The surface this binder covered ran across the helices of a DUF3263 domain-containing protein from Microbacteriaceae, over a loop between them, and out to the N-terminal tail. It mixed charged side chains with hydrophobic ones. The binder was a nanobody, numbered here sequentially along its chain, as is the target.

The target sequence: MVAQPQYSSSPGDDLPEREQRILAFERQWWRHVGAKEDAIRSEFGLSAARYYQLLNAVIDLPAAVRHDPMLVRRLLRARDARTSARAAREFRTLPHDQESND

The starting nanobody: QVQLQESGGGLVQAGGSLRLSCKASGITLSRYVTTWYRQAPGKERELVALISVFDDTNTVDSVKGRFTISRDNVQNTVYLEMNNLKPEDTAVYYCNANNKALGLNYWGQGTQVTVSS

The predicted pose of the binder on its target:
């Protein structure tokens, strides 16, 4: 039987084990949302909503950036892009959407 | 050796209470999703309650408000507190510990709960 993974043994690695598991889960390549949500339930015992709430909090931790800087920066950029896209959609619902190409 | 040992089952009258325990050895339960299942004779095993690796809990609608799952990390034990028991709660109750990341899945042998009217 393989020993349980060690998550917390490097210099500067002060991210708690449970948060490390969230980042390790995000390193995986997920092709479909449904498969990812099933895996969230089986790995963590969480709803998707609760998981993303936790993930959102984890990627704001300075310890998370120290733990996996490339992943965390990518996740922060993805969150920022979703926020910007949502704001742009809300702005576009104003009457100016009828402009002519002439 | 990994073992899950359920205890606390027995015979109780309707309206009564029981507390089941699932004590683990060889693993640390807080690293596992721990689930109570039950199986009545002739029926399929069904999920009853679950505690996540982040201590979030969930119970099925049929026992919501009557059953509570909890974990004691010092005793390495997960509990199922069952109140206002009904005859339809009669079943063998099983503890399951699952860590999908490691491909590890463990079951206890079960404890019988019998609720008489």
């Amino acid at each position: 039987m393989v020993a349980q993974p060690q998550y917390s043994s490097s210099p500067g690695d002060d991210l708690p084990e449970r948060e490390q598991r969230i980042l390790a889960f995000e390193r995986q390549w997920w092709r479909h949302v449904g498969a990812k949500e099933d895996a969230i339930r089986s790995e963590f015992g969480l709803s998707a909503a609760r998981y993303y709430q936790l993930l959102n909090a984890v990627i704001d931790l300075p310890a998370a950036v120290r733990h996996d800087p490339m992943l965390v920066r990518r996740l922060l950029r993805a969150r920022d892009a979703r926020t910007s896209a949502r704001a742009a959609r809300e702005f576009r619902t104003l009457p100016h959407d009828q402009e002519s190409n002439d | 050796q990994v073992q899950l040992q359920e205890s606390g089952g027995g015979l109780v009258q309707a309206g009564g209470s029981l507390r089941l325990s699932c004590k683990a050895s060889g693993i640390t339960l807080s690293r596992y999703v721990t689930t109570w299942y039950r199986q009545a004779p002739g029926k399929e095993r069904e999920l009853v309650a679950l505690i996540s690796v982040f201590d979030d809990t969930n119970t099925v609608d049929s026992v919501k408000g009557r059953f509570t799952i909890s974990r004691d990390n010092v005793q390495n034990t997960v509990y199922l507190e069952m109140n206002n028991l009904k005859p339809e709660d009669t079943a063998v109750y099983y503890c399951n510990a699952n860590n999908k990341a490691l491909g590890l899945n463990y079951w206890g042998q079960g404890t019988q709960v019998t609720v008489s009217s």

All the structures were models of the two proteins together, and every binding outcome was predicted from them, not measured. A script chose mutations in the nanobody, and each mutant was built on and compared with the best design so far, the reference.

The first mutant carried V33A and K100G, and what followed was a large predicted loss of binding. V33 in CDR1 had rested on the target's F44 and G45, and K100 in CDR3 on its S42. With both shortened, the model could not place the binder reliably, perhaps because too little remained to fill the interface.

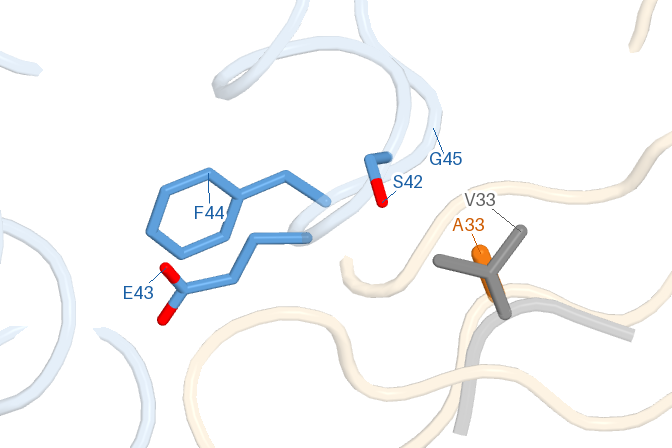
V33A near target S42, E43, F44 and G45, with the old side chain in gray, the new one in orange and the target in blue. These views use one predicted model apiece and draw its polar contacts as dashes; the text follows the consensus of the predictions, so the two can differ.

Relative to the reference, R31K with A101S strengthened the predicted association. In CDR1, lysine kept the salt bridge to target E17 and the backbone hydrogen bond to target R21, but gave up a hydrogen bond to target Q4. In CDR3, where alanine had only grazed target E43, serine hydrogen-bonded to it through both backbone and side chain. A hydroxyl suits a carboxylate, making serine the likelier contributor, though it was not tested alone. This pair became the reference.

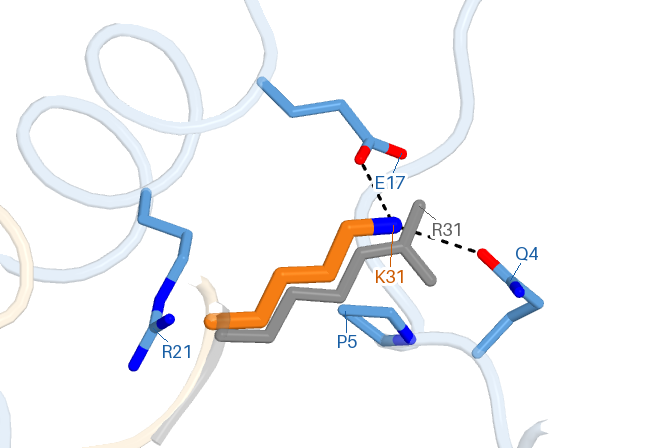
R31K with target Q4, P5, E17 and R21.

For V33F with F54W, the computed binding was much weaker. F54 in CDR2 had nestled among the target's R18, I22, F44 and L54, beside the loop that V33 covered. No dependable pose emerged, suggesting that one or both enlarged side chains did not fit.

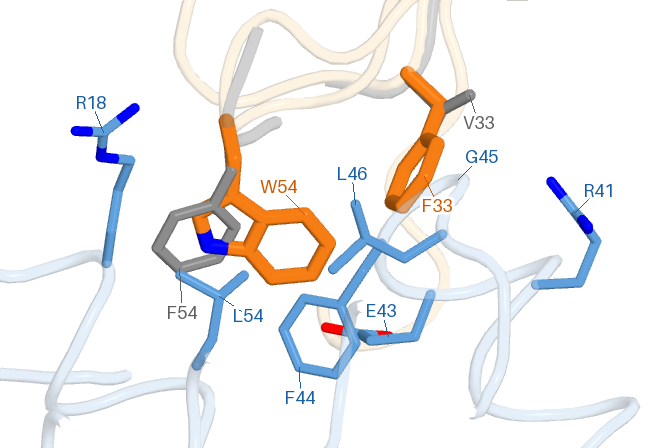
F54W and V33F laid onto the earlier pose, with target R18, F44, G45 and L54.

With G26F and S52I, predicted binding went sharply downward. G26 in CDR1 had made no lasting contact, but S52 in CDR2 had lain against target G45 and L46. A glycine lets a partner come close to the backbone, which may have left no room for isoleucine. The model settled on no clear complex.

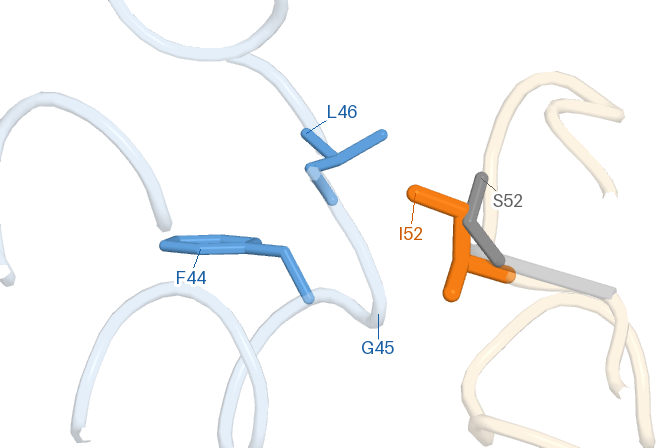
S52I laid onto the earlier pose, with target F44, G45 and L46.

Carrying G26L and S101D, the binder was expected to fall far short of the reference. Its placement became uncertain. Leucine replaced a glycine with no steady partner, while aspartate put a negative charge where serine had bonded to target E43, a plausible source of repulsion.

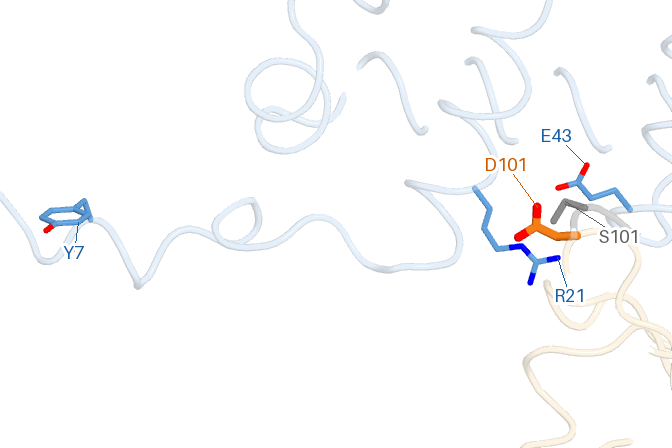
S101D with target Y7, R21 and E43.

Next came L50I with N99D, and modelled binding dropped steeply. In CDR2, leucine had leaned on target G45, which isoleucine hardly reached. In CDR3, N99 had merely brushed target R21, and the aspartate ended up near target E43. Looser packing and neighboring like charges could both have contributed.

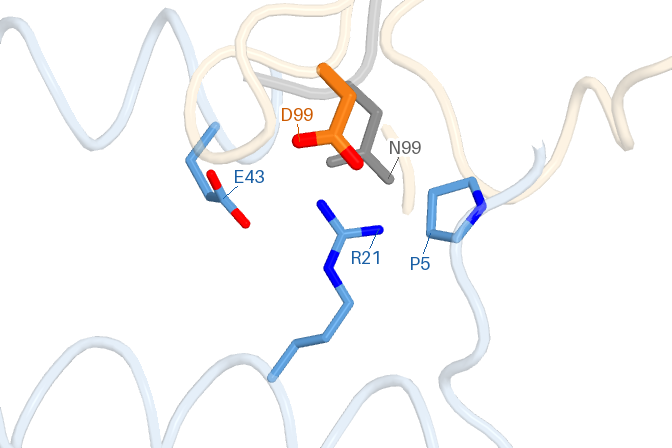
N99D with target P5, R21 and E43.

The binder was then changed by D56E and S101G, and the prediction was severe impairment. The longer acid in CDR2 kept its salt bridge to target R50 but no longer touched target L46. Glycine kept only the backbone hydrogen bond to target E43. Preserving charge and backbone bonding was apparently not enough.

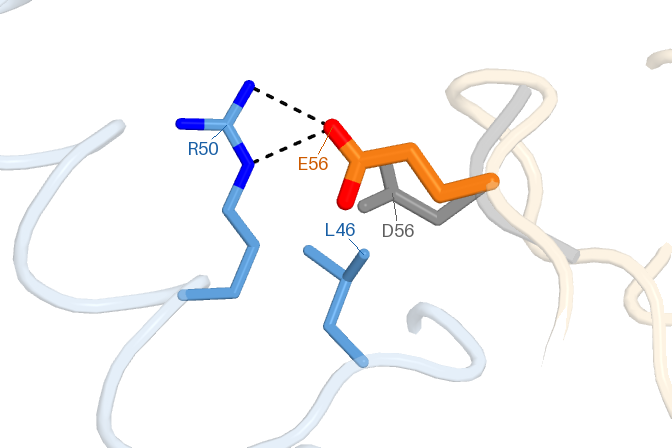
D56E with target L46 and R50.

T28S with S52L greatly weakened the predicted association. T28 in CDR1 had no regular partner, so suspicion fell on another bulky replacement for the serine facing target G45 and L46. There was no trustworthy pose in which to check this.

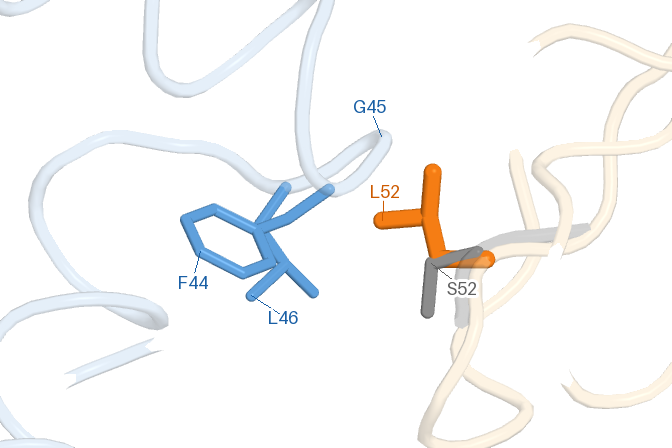
S52L laid onto the earlier pose, with target F44, G45 and L46.

The calculation for G26V with D55E gave weaker binding. Position 26 made no steady contact before or after. D55 in CDR2 had formed a salt bridge with target R18, which glutamate failed to keep, so reach seemed to matter as well as charge.

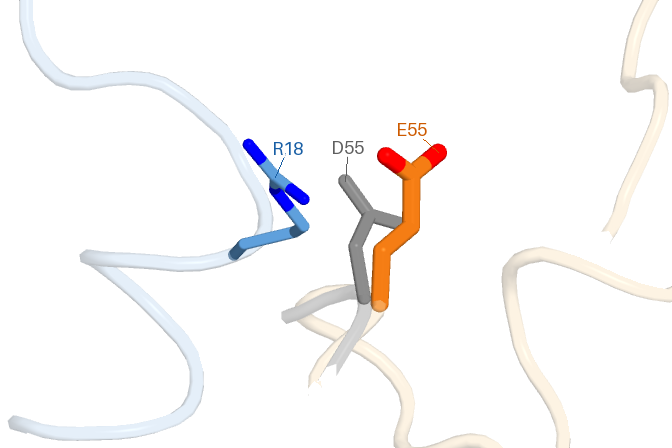
D55E with target R18.

For L102G with L104I, the predicted direction was downward. L102 had touched target Q4 and P5 in the starting design, but neither CDR3 position held a steady contact in the reference or in this mutant. The contacts left this loss unexplained.

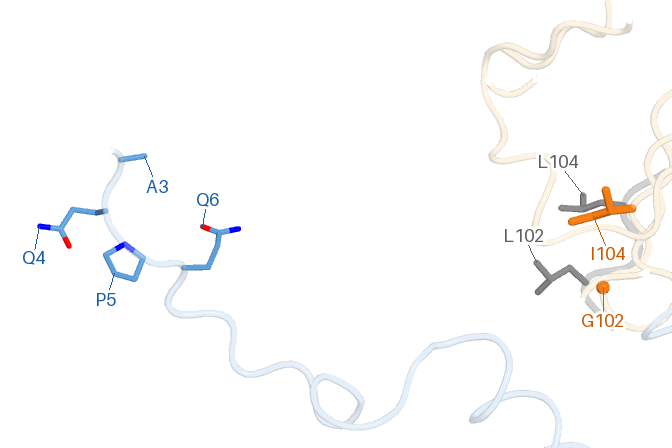
L102G and L104I with target A3, Q4, P5 and Q6.

With G26L and F54Y included, the binder was predicted to underperform the reference by a wide margin. The model found no convincing arrangement. Tyrosine would have brought a hydroxyl toward the largely hydrophobic site around target I22, F44 and L54, though the leucine at position 26 could also have been responsible.

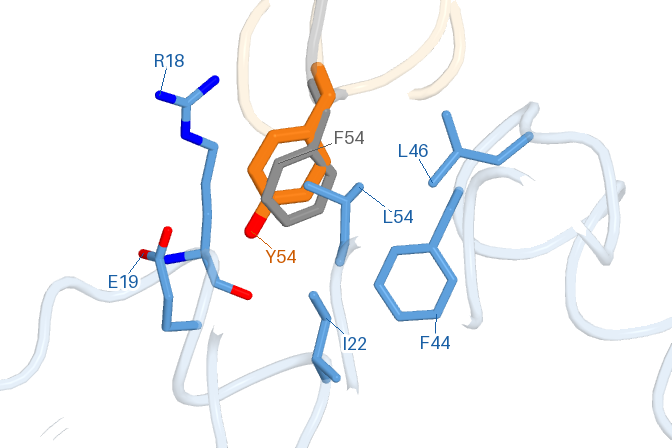
F54Y with target R18, I22, F44 and L54.

When G26Y and D56Q were tried, modelled binding fell heavily. Glutamine removed the charge that had paired with target R50, and tyrosine added bulk where glycine had no steady contact. The pose was too uncertain to show what either did.

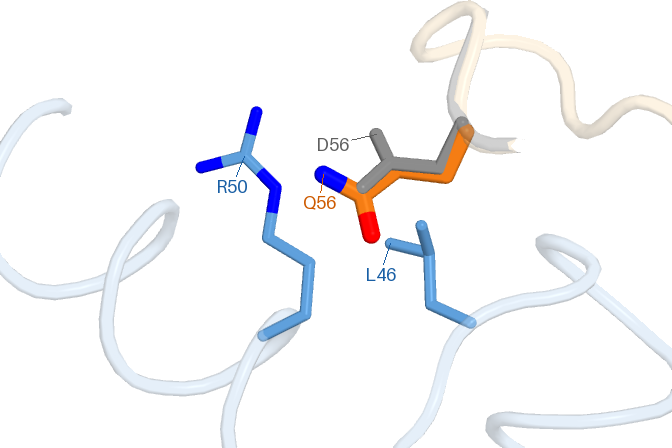
D56Q laid onto the earlier pose, with target L46 and R50.

Another mutant introduced K100R and L102H, and what followed was a predicted enhancement. Lysine had only rested on target S42. Arginine lay along target A39, S42 and E43, hydrogen-bonding to the serine and forming a salt bridge with the glutamate, as its broad, charged tip is suited to do. Histidine, where leucine had been idle, met target P5 and Y7 and hydrogen-bonded to the backbone of target Q6.

The binder's T28 also gained a backbone hydrogen bond to target Q4, and its Y32 and N99 closed onto target P5. The gain could have come from either mutation or both, and both were carried into the new reference.

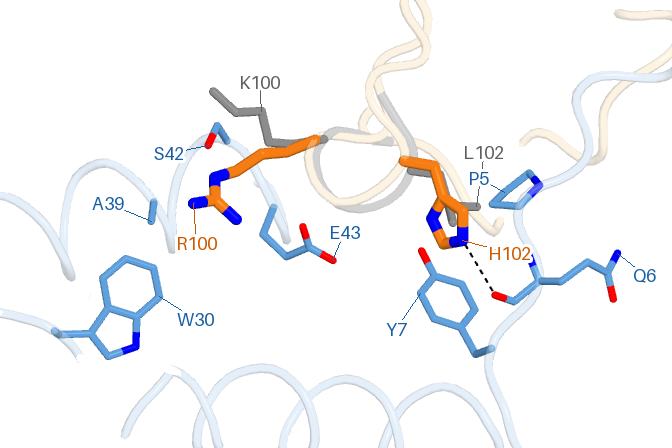
K100R and L102H with target P5, Q6, Y7, A39, S42 and E43.

Against that reference, L50F with R100L made the predicted association far weaker. Phenylalanine scarcely met target G45. Leucine still touched target S42, but lost target A39 and could not supply arginine's hydrogen bond or salt bridge. The new tail contacts from the binder's T28, Y32 and N99 disappeared too.

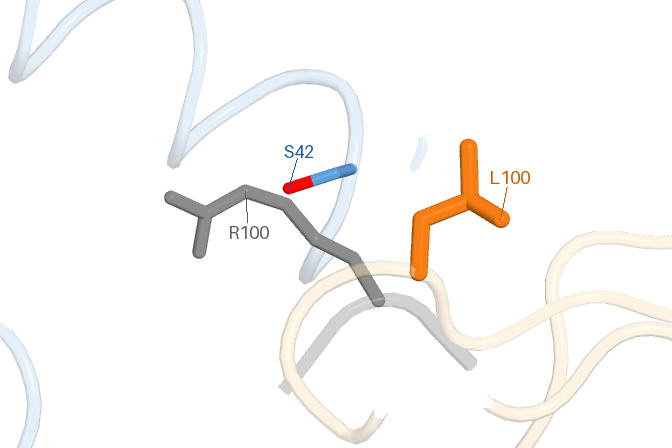
R100L with target S42, the old binder laid onto the new pose.

The computed result for S52I with F54Y was much weaker binding. Each had already appeared beside a position 26 mutation. Here, with G26 intact, the pose was again unresolved, suggesting that at least one was poorly tolerated against the target's G45 loop or the neighboring hydrophobic site.

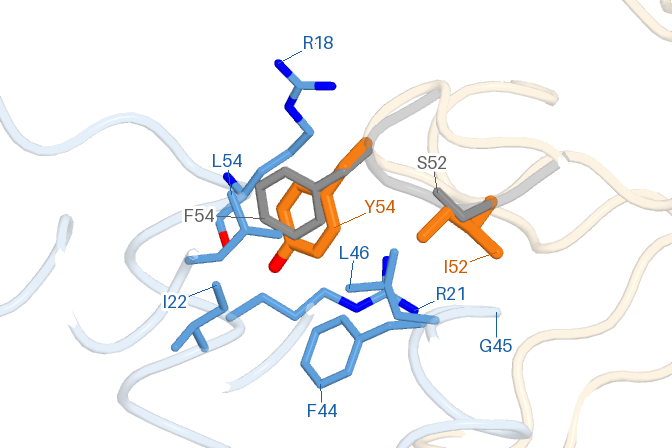
F54Y and S52I laid onto the earlier pose, with target R18, I22, F44, G45, L46 and L54.

V33I with S52W sent predicted binding far downward. Both original residues had bordered target G45, and both replacements were larger. No reliable complex was found, consistent with crowding over that loop.

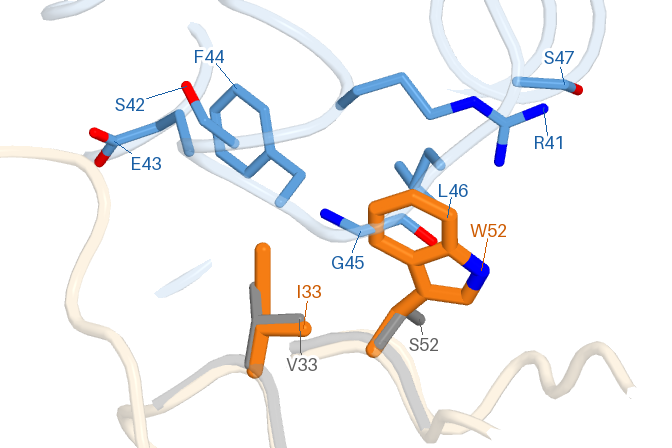
S52W and V33I laid onto the earlier pose, with target F44, G45 and L46.

With T28F and Y32R in CDR1, the binder was expected to trail the reference considerably. T28 had hydrogen-bonded to target Q4, while Y32 had touched target P5 and bonded to the backbone of target A3. Neither replacement held any contact. The binder's N99 also let go of target P5 and Y7, and its R100 lost the hydrogen bond to target S42, so the disturbance seemed to spread into CDR3.

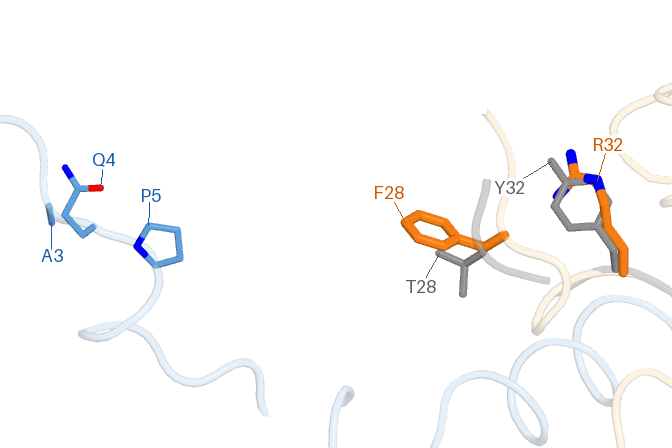
Y32R and T28F with target A3, Q4 and P5.

Then came K31R with N99F, and modelled binding rose. The restored arginine kept lysine's contacts with target P5, E17 and R21, and added hydrogen bonds to target Q4 and the backbone of target P5. Phenylalanine gave up asparagine's hydrogen bond to target Y7 but settled against target P5, Y7 and R21, all good partners for an aromatic face. These gains apparently outweighed losing the binder's T28 backbone bond to target Q4 and its Y32 packing on target P5. The pair entered the reference together.

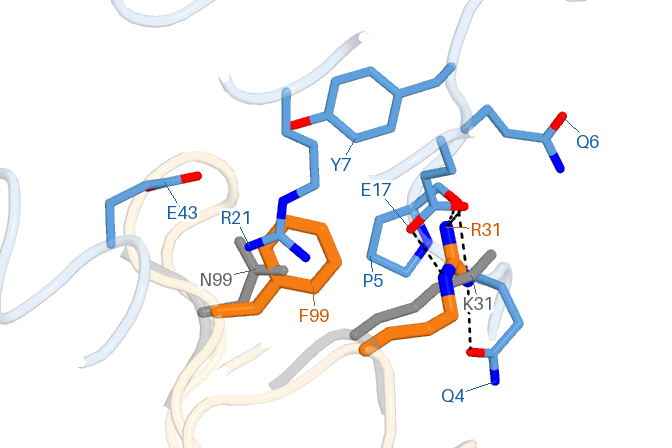
K31R and N99F with target Q4, P5, Y7, E17 and R21.

Changing the binder by Y32R and F99Y brought a large predicted impairment. Y32 had by then only skimmed target Q4 and P5, and arginine found no partner. Tyrosine at position 99 kept target R21 but lost target P5 and Y7, perhaps because its hydroxyl did not fit. The binder also lost the R100 salt bridge to target E43, the S101 hydrogen bond to target Y7 and the H102 contact with target P5.

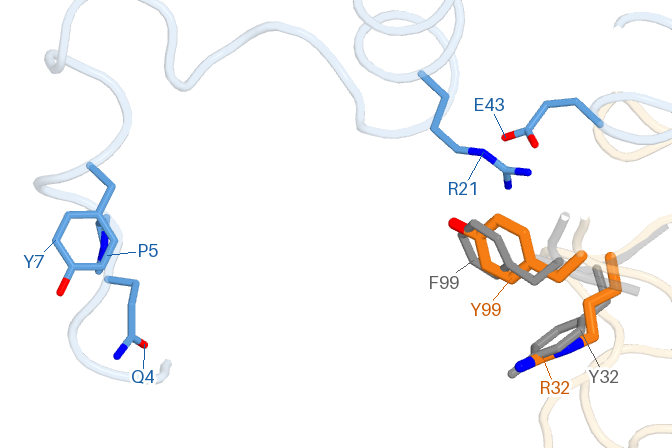
F99Y and Y32R with target Q4, P5, Y7, R21 and E43.

The best design overall was therefore the reference reached with K31R and N99F. It had a confidently modelled interface and was predicted to bind far better than the start. With position 31 back to arginine, it differed only by N99F, K100R, A101S and L102H, all in CDR3.

Its sequence: QVQLQESGGGLVQAGGSLRLSCKASGITLSRYVTTWYRQAPGKERELVALISVFDDTNTVDSVKGRFTISRDNVQNTVYLEMNNLKPEDTAVYYCNANFRSHGLNYWGQGTQVTVSS

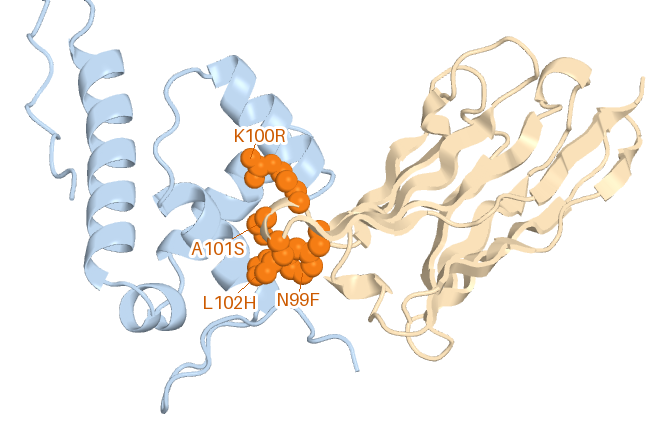
The whole final complex, with the target in pale blue, the binder in pale orange and the side chains that differ from the start as orange spheres.

So what did this target want? Mutations always came in pairs, so preferences at single positions remain inferences. The predictions favored keeping the starting core: compact V33 and S52, with L50, over the target's G45 loop, the V53 backbone bonded to target F44, and F54 against target I22 and L54. They favored short acids at binder positions 55 and 56 for target R18 and R50, and a positive charge at position 31 for target E17.

In CDR3, they favored arginine at 100 and a small hydroxyl at 101 for target E43, with phenylalanine at 99 and histidine at 102 against target P5 and Y7. They disfavored acids near target E43, extra bulk over target G45, longer acids in CDR2, tyrosine in place of either interface phenylalanine, and arginine at binder position 32. No mutant that replaced the binder's G26 was predicted to improve binding either.